# Substitutions in a nanobody against an EfeO-type cupredoxin-like protein

The target is an EfeO-type cupredoxin-like domain-containing protein from Myxococcota, possibly just one domain of it.

Target sequence: MMRAIRTLTAACVVLLACNEAAESTAQEPAPVESRHEVSVGAHGYEPSTIEAAVGQPVTLVVTRTTDEGCGDVLAIPSRDIRRDLPLNEPVEIRFTPSEAGSIRFTCGMGMYDGTIVVQ

Starting nanobody: EVQLVESGGGLVQPGGSLTLSCAASGSVSSMYAAAWYRQAPGKKRELVAGITNDGILKYMDSVKGRFTISRDNAKNSVYLQMNSLRAEDTAVYYCAYDLLVRGRSRVYWGQGTLVTVSS

Backbone model:
């Protein structure tokens, strides 16, 4: 018997297959893109190293947390990407690496260094 | 609106010293960072030294221990002390400021000052 209540279970009713799912959220095409949250403060990027895979879309979600330092712009020179970073507003930067290696990201004056390691 | 005036360049023998100055006209209280760049004939402009508004320093490897960047907020000025100069330090040196102007980040450049290291 069960009550098992199941019941609760029912709670999820588990679309099933589907939702179980909770990973369902994780089941959502996370593999389609690799998302990385990056903060830039007065001392640079955290994290300053990001791992990615060849052929997998990368989304950096970059938030500038201080009006000090050179974190006002994020640049990826090898991709000709340059984006303003408004204070405390997340900015998404997307690209898909086609080759293994290292991709540098930096601030507007070139003083902060970050690395995307593509394998 | 903001103008940068470099001075202190000139002809110097190897092993000599020069101090470059960069004075800003107008307020630079909104500075995020200041830096010195250099460009030799046929080469890309490169970051030599930088300083952020909260005092973080960066130097290119070849000048560490020989060059020192500093700022004087009261005079709206940034300096580059260059010691133990070598022929390969010959270049036009540019100062730059990254400022917040009317809500946007903007980089202002000086006109450049020539440093020639030759016997």
């Amino acid at each position: 018997m069960m009550r098992a209540i199941r019941t609760l279970t029912a709670a999820c009713v588990v679309l099933l297959a589907c939702n179980e799912a909770a990973e369902s959220t994780a089941q959502e095409p996370a593999p389609v893109e690799s998302r990385h949250e990056v903060s830039v403060g007065a001392h640079g990027y955290e994290p300053s190293t990001i791992e990615a895979a060849v052929g997998q879309p990368v989304t950096l979600v970059v938030t500038r947390t201080t009006d000090e330092g050179c974190g006002d712009v994020l640049a990826i020179p090898s991709r000709d990407i340059r984006r303003d970073l408004p204070l405390n507003e997340p900015v998404e930067i997307r690209f898909t690496p086609s080759e293994a290696g290292s991709i540098r990201f930096t601030c507007g004056m070139g003083m902060y260094d970050g690395t995307i390691v593509v394998q | 609106e903001v103008q940068l005036v470099e001075s202190g360049g000139g002809l110097v023998q190897p092993g000599g010293s020069l101090t470059l100055s960069c004075a800003a006209s107008g307020s630079v209280s909104s500075m995020y960072a200041a830096a010195w760049y250099r460009q030799a004939p046929g080469k890309k402009r490169e970051l030599v030294a930088g300083i952020t508004n909260d005092g973080i320093l960066k130097y290119m490897d070849s000048v560490k221990g020989r060059f020192t960047i500093s700022r004087d907020n009261a005079k709206n000025s940034v300096y580059l002390q260059m010691n133990s100069l070598r022929a390969e330090d010959t270049a036009v040196y540019y100062c730059a400021y990254d400022l917040l102007v009317r809500g946007r980040s903007r980089v202002y450049w000086g006109q450049g000052t020539l440093v020639t290291v030759s016997s």

The site consists mostly of target loops, including an acidic stretch from Asp67 to Asp72 and a segment bearing Met109 and Met111. Numbering is sequential along each chain, not by antibody convention. All structures and effects on binding here come from computation rather than experiment.

## Lys58Gln

If Lys58Gln goes into the binder, is the complex more or less stable?

Prediction: Less stable. Lys58 in CDR2 rests against target Met111 and forms a salt bridge with Asp113, despite the target's nearby Arg104. Neutral glutamine cannot keep that bridge, a likely cause, though the variant has no reliable modelled placement. The start remains the working design.

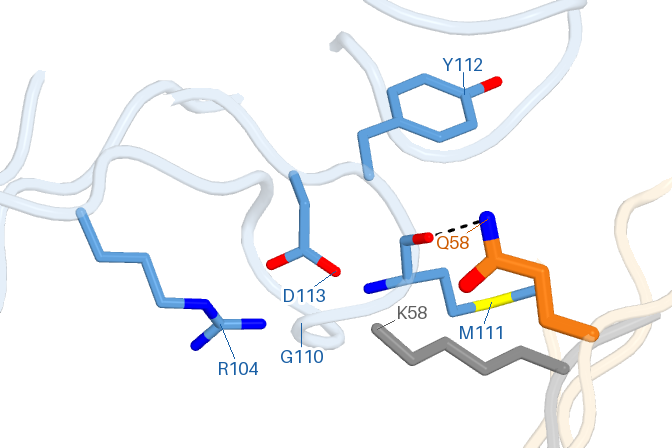
Lys58Gln, with the old side chain gray, the new one orange, and target residues including Arg104, Met111 and Asp113 blue. Each close-up shows one of several predicted models, with close polar atoms joined by dashes; the text follows the consensus of the predictions, so the two can differ.

## Tyr32Ile, Asn53Asp and Ile56Leu

What happens to affinity when Tyr32Ile, Asn53Asp and Ile56Leu are introduced?

Prediction: Affinity falls. Originally, Tyr32 hydrogen-bonds to target Arg64, Asn53 to the target's Gly69 backbone, and Ile56 lies against target His43. The new arrangement is uncertain, and no substitution can be blamed individually.

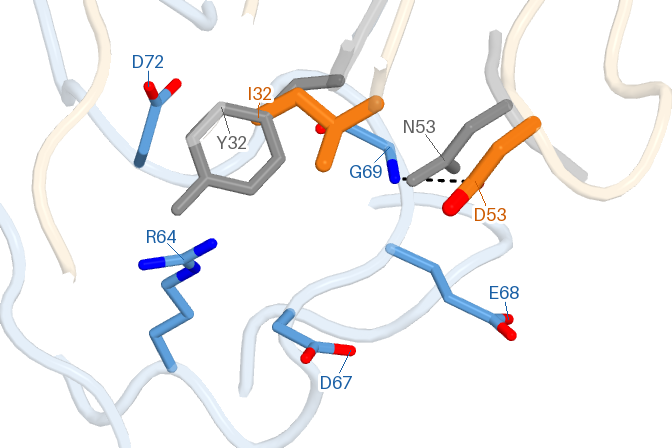
Tyr32Ile and Asn53Asp, with target Arg64, Glu68, Gly69 and Asp72.

## Ala33Pro, Asn53Asp and Tyr97Ala

At your best estimate, do Ala33Pro, Asn53Asp and Tyr97Ala strengthen, weaken or preserve binding?

Prediction: They weaken it. Binder Ala33 only grazes the target's methionines, and Tyr97 makes no lasting contact. Repulsion between Asp53 and target Glu68, or altered loop shape, could contribute, but the modelled complex is too uncertain to tell.

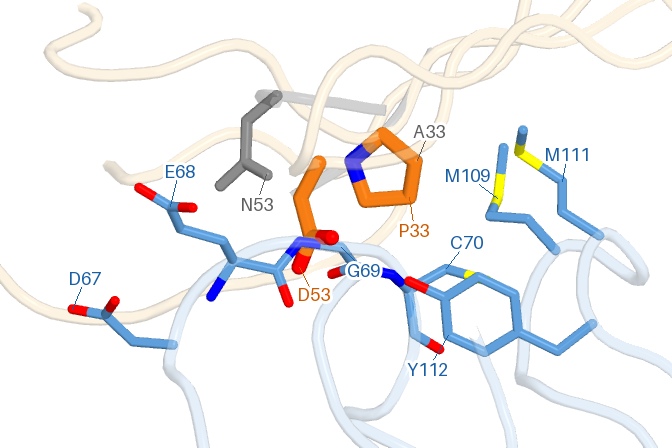
Asn53Asp and Ala33Pro overlaid on the earlier pose, with target Glu68, Met109 and Met111.

## Ile56Leu

Does Ile56Leu alone give stronger binding than the working design's?

Prediction: Yes, stronger binding results. This CDR2 residue leaves target His43 and merely brushes Ala42 and Met111, while binder Ala33 settles against target Met109. The benefit may therefore be indirect. Leu56 is carried forward.

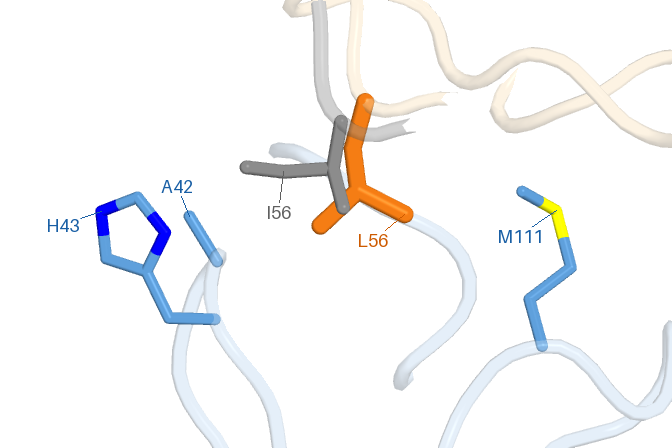
Ile56Leu, with target Ala42, His43 and Met111.

## Asn53Ile

In what direction, if any, does Asn53Ile move binding?

Prediction: Downward. Isoleucine's side chain cannot replace asparagine's hydrogen bond to the target's Gly69 backbone. That is a plausible cost, although no dependable structure emerges.

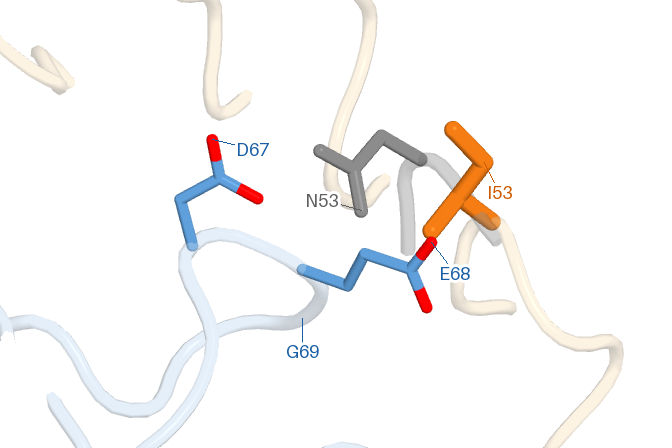
Asn53Ile, with target Asp67, Glu68 and Gly69.

## Leu56Lys

With Leu56Lys in the binder, is the complex more or less stable?

Prediction: Much less stable. Leucine sits lightly against target Ala42 and Met111, nonpolar neighbours that may accommodate a charge poorly. Where the lysine ends up is unresolved.

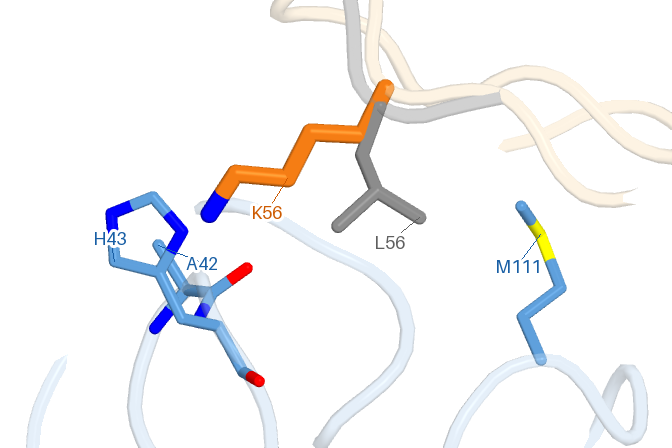
Leu56Lys overlaid on the earlier pose, with target Ala42, His43 and Met111.

## Ser30Phe

How does affinity respond to Ser30Phe?

Prediction: Affinity rises. Serine at this CDR1 position has no consistent partner, whereas phenylalanine reaches target Asp67, probably extending the contact surface. Phe30 joins the working design.

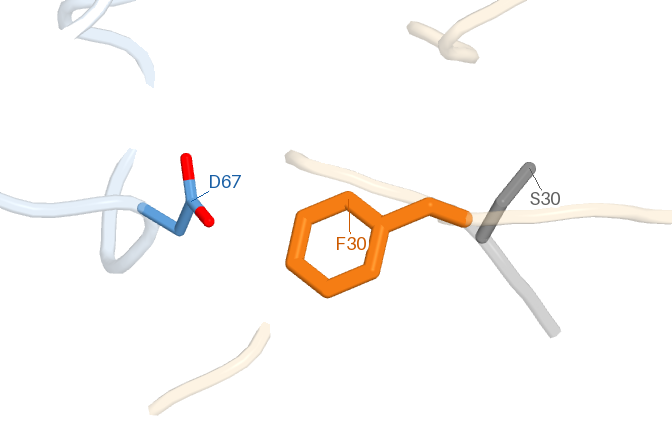
Ser30Phe, with target Asp67.

## Tyr32Arg, Ile51Leu and Asp98His

Would you expect Tyr32Arg, Ile51Leu and Asp98His to strengthen, weaken or preserve binding?

Prediction: They weaken it. Arg32 forms salt bridges with target Asp67 and Asp72, and His98 replaces a repulsion from Asp72 with a hydrogen bond. Position 51 still skims target Met111. However, Arg32 approaches the target's positive Arg64, and binder Asn53 and Lys58 lose hydrogen bonds to the target backbone at Asp67 and Gly110. These costs may outweigh the gains.

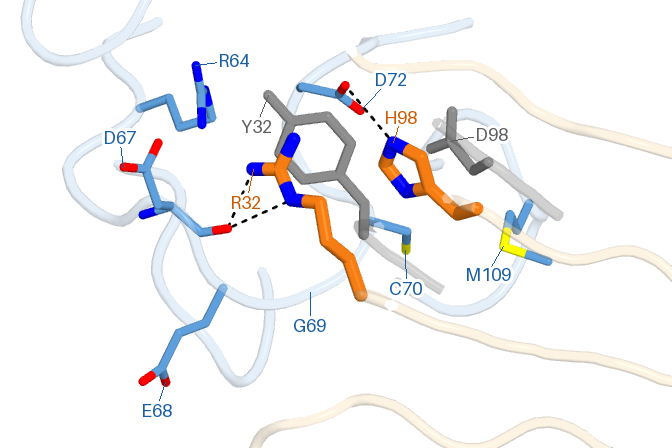
Tyr32Arg and Asp98His, with target Arg64, Asp67, Asp72 and Met109.

## Asp54Glu

Does Asp54Glu bring about stronger binding?

Prediction: No, binding weakens greatly. The longer CDR2 side chain reaches target Ala42 and hydrogen-bonds to His43, but its charge stays near Glu68. Binder Asn53 also loses its bond to the target's Asp67 backbone, suggesting that the extra length disturbs the loop without relieving repulsion.

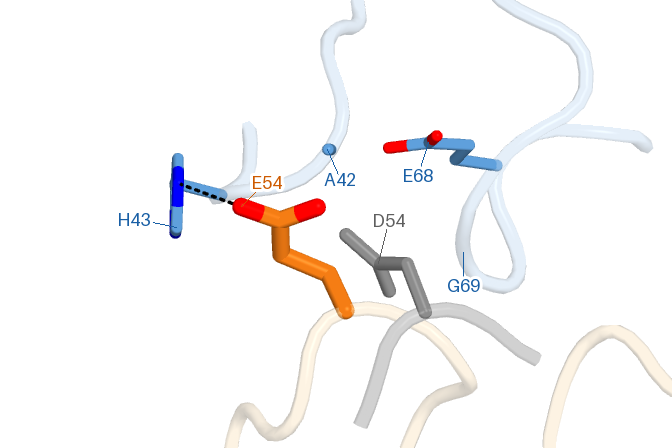
Asp54Glu, with target Ala42, His43 and Glu68.

## Ala34Gln, Asp54Asn and Ala96Lys

Which way, if any, do Ala34Gln, Asp54Asn and Ala96Lys move binding?

Prediction: Upward. Asn54 removes a negative charge beside target Glu68 and hydrogen-bonds to the Ala42 and Gly69 backbones. Lys96 bonds to the target's Gly108 backbone and meets Met109, which binder Val107 releases. Position 34 remains peripheral. Their contributions cannot be separated here, and all three are carried forward.

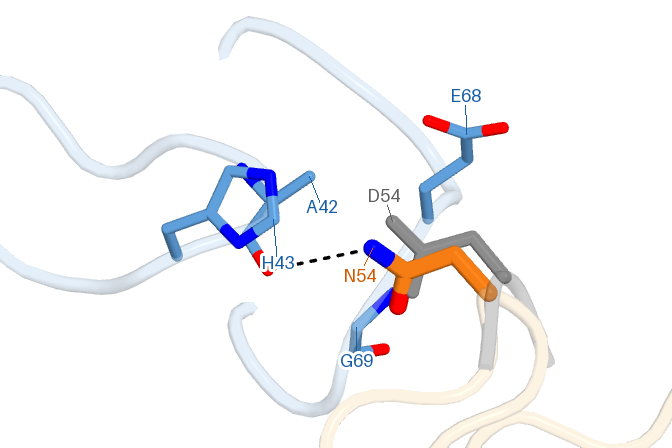
Asp54Asn, with target Ala42, Glu68 and Gly69.

## Lys96Ala

If Lys96Ala restores alanine, is the complex more or less stable?

Prediction: More stable. Lysine's bond to target Gly108 disappears, along with some contacts elsewhere, but binder Val107 returns to target Met109. That nonpolar fit may be worth more. The working design takes Ala96 and keeps Gln34 and Asn54.

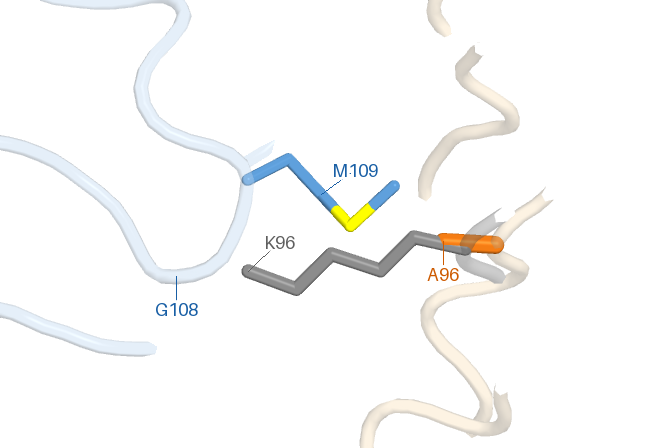
Lys96Ala, with target Gly108 and Met109.

## Asn53Asp

What happens to affinity when Asn53Asp is introduced alone?

Prediction: Affinity falls sharply. Aspartate keeps the hydrogen bond to the target backbone at Gly69 but loses the one at Asp67. Binder Phe30 also leaves Asp67, and Asn54 loses its Gly69 bond. This acidic loop appears to favor a neutral hydrogen-bond donor.

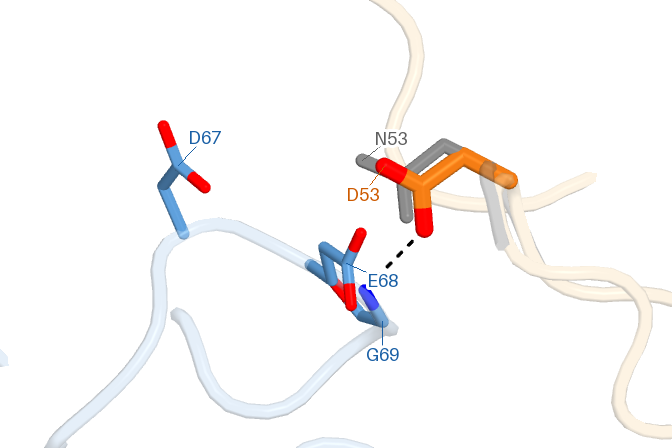
Asn53Asp, with target Asp67, Glu68 and Gly69.

## Val107Trp

By your estimate, does Val107Trp strengthen, weaken or preserve binding?

Prediction: It weakens binding substantially. Tryptophan in CDR3 retains valine's contact with target Met109 and adds Arg82 and Gly108, yet binder Leu47 parts from target Met111. The bulky ring may shift how the nanobody sits.

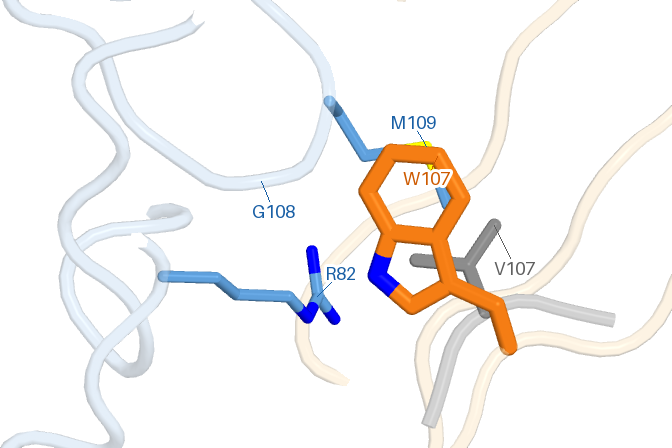
Val107Trp, with target Arg82, Gly108 and Met109.

## Gln34Ile

Does Gln34Ile make binding stronger than the working design's?

Prediction: No; binding is about the same. Both side chains scarcely reach target Met109, which may explain the tolerance. Gln34 stays.

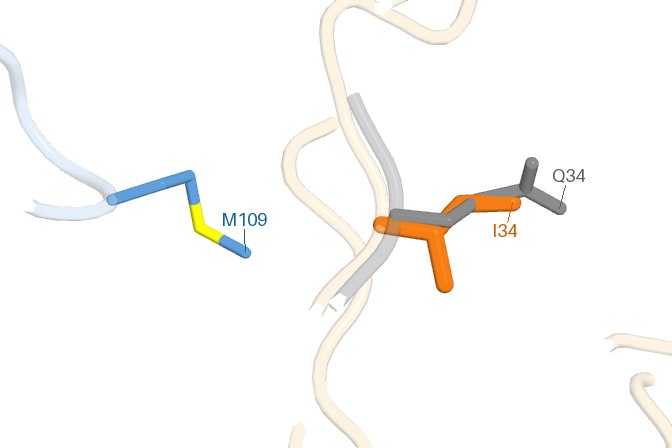
Gln34Ile, with target Met109.

## Tyr32Asn

In what direction, if any, does Tyr32Asn shift binding?

Prediction: Steeply downward. Asparagine keeps contact with target Asp72 and adds a hydrogen bond to it, but binder Leu47 loses its packing against target Met111. Tyrosine's ring may help seat the wider interface.

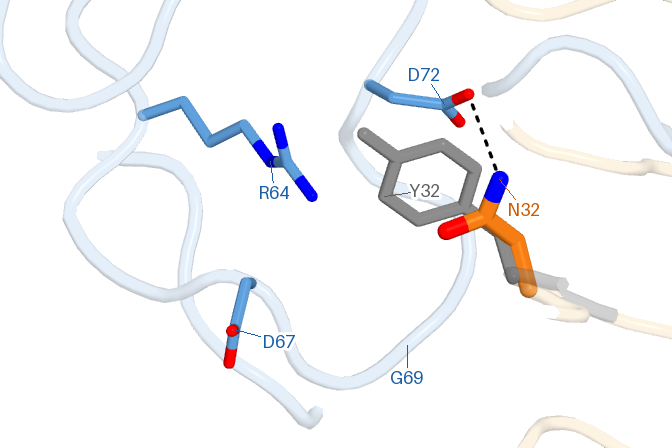
Tyr32Asn, with target Arg64, Asp67 and Asp72.

## Ala96Met

Is the complex more or less stable with Ala96Met?

Prediction: Far less stable. Methionine presses against target Met109, which alanine only brushes. Binder Ala33 gains contact there too, but Val107 loses it. As with lysine, a long side chain seems to compete with Val107, so Ala96 stays.

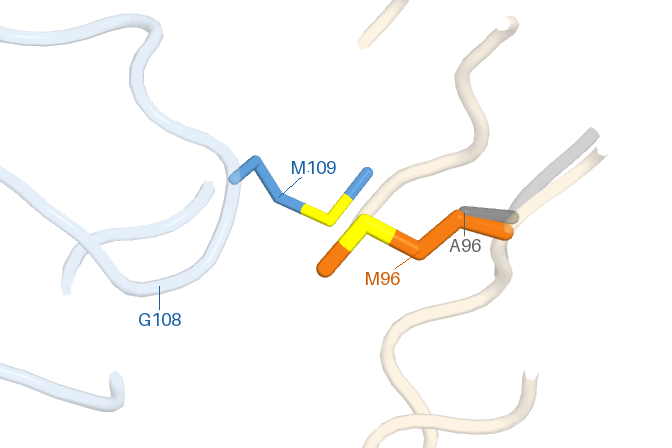
Ala96Met, with target Gly108 and Met109.

## What does this target want from a binder?

The best design carries Ser30Phe, Ala34Gln, Asp54Asn and Ile56Leu. It is predicted to bind far better than the start, with a confidently modelled interface.

Final nanobody: EVQLVESGGGLVQPGGSLTLSCAASGSVSFMYAQAWYRQAPGKKRELVAGITNNGLLKYMDSVKGRFTISRDNAKNSVYLQMNSLRAEDTAVYYCAYDLLVRGRSRVYWGQGTLVTVSS

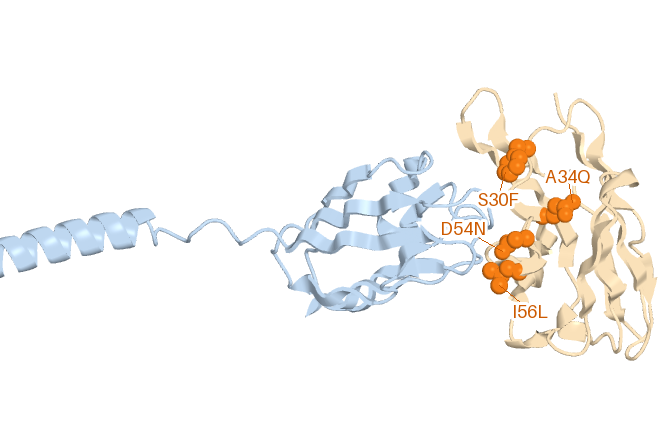
The final complex, with the target pale blue, the binder pale orange and side chains that differ from the start as orange spheres.

Along the target's acidic loop, the predictions favor aromatic rings at binder positions 30 and 32, and neutral amides that bond to backbone at 53 and probably 54, although Asp54Asn is never tested alone.

Around the target's methionines, they favor leucine at binder position 56, a small alanine at 96 and a compact valine at 107, with Leu47 kept against target Met111. Binder Lys58 is preferred opposite target Asp113, while position 34 accepts glutamine or isoleucine. Binder Tyr37, Arg104 and Ser105 retain polar links to target Met109, Asp84 and Asp72 respectively, but are never varied.

The predictions disfavor acids at 53 and 54, isoleucine at 53, lysine at 56, and extra bulk at 96 or 107. A new local contact can accompany a worse design when contacts elsewhere are lost.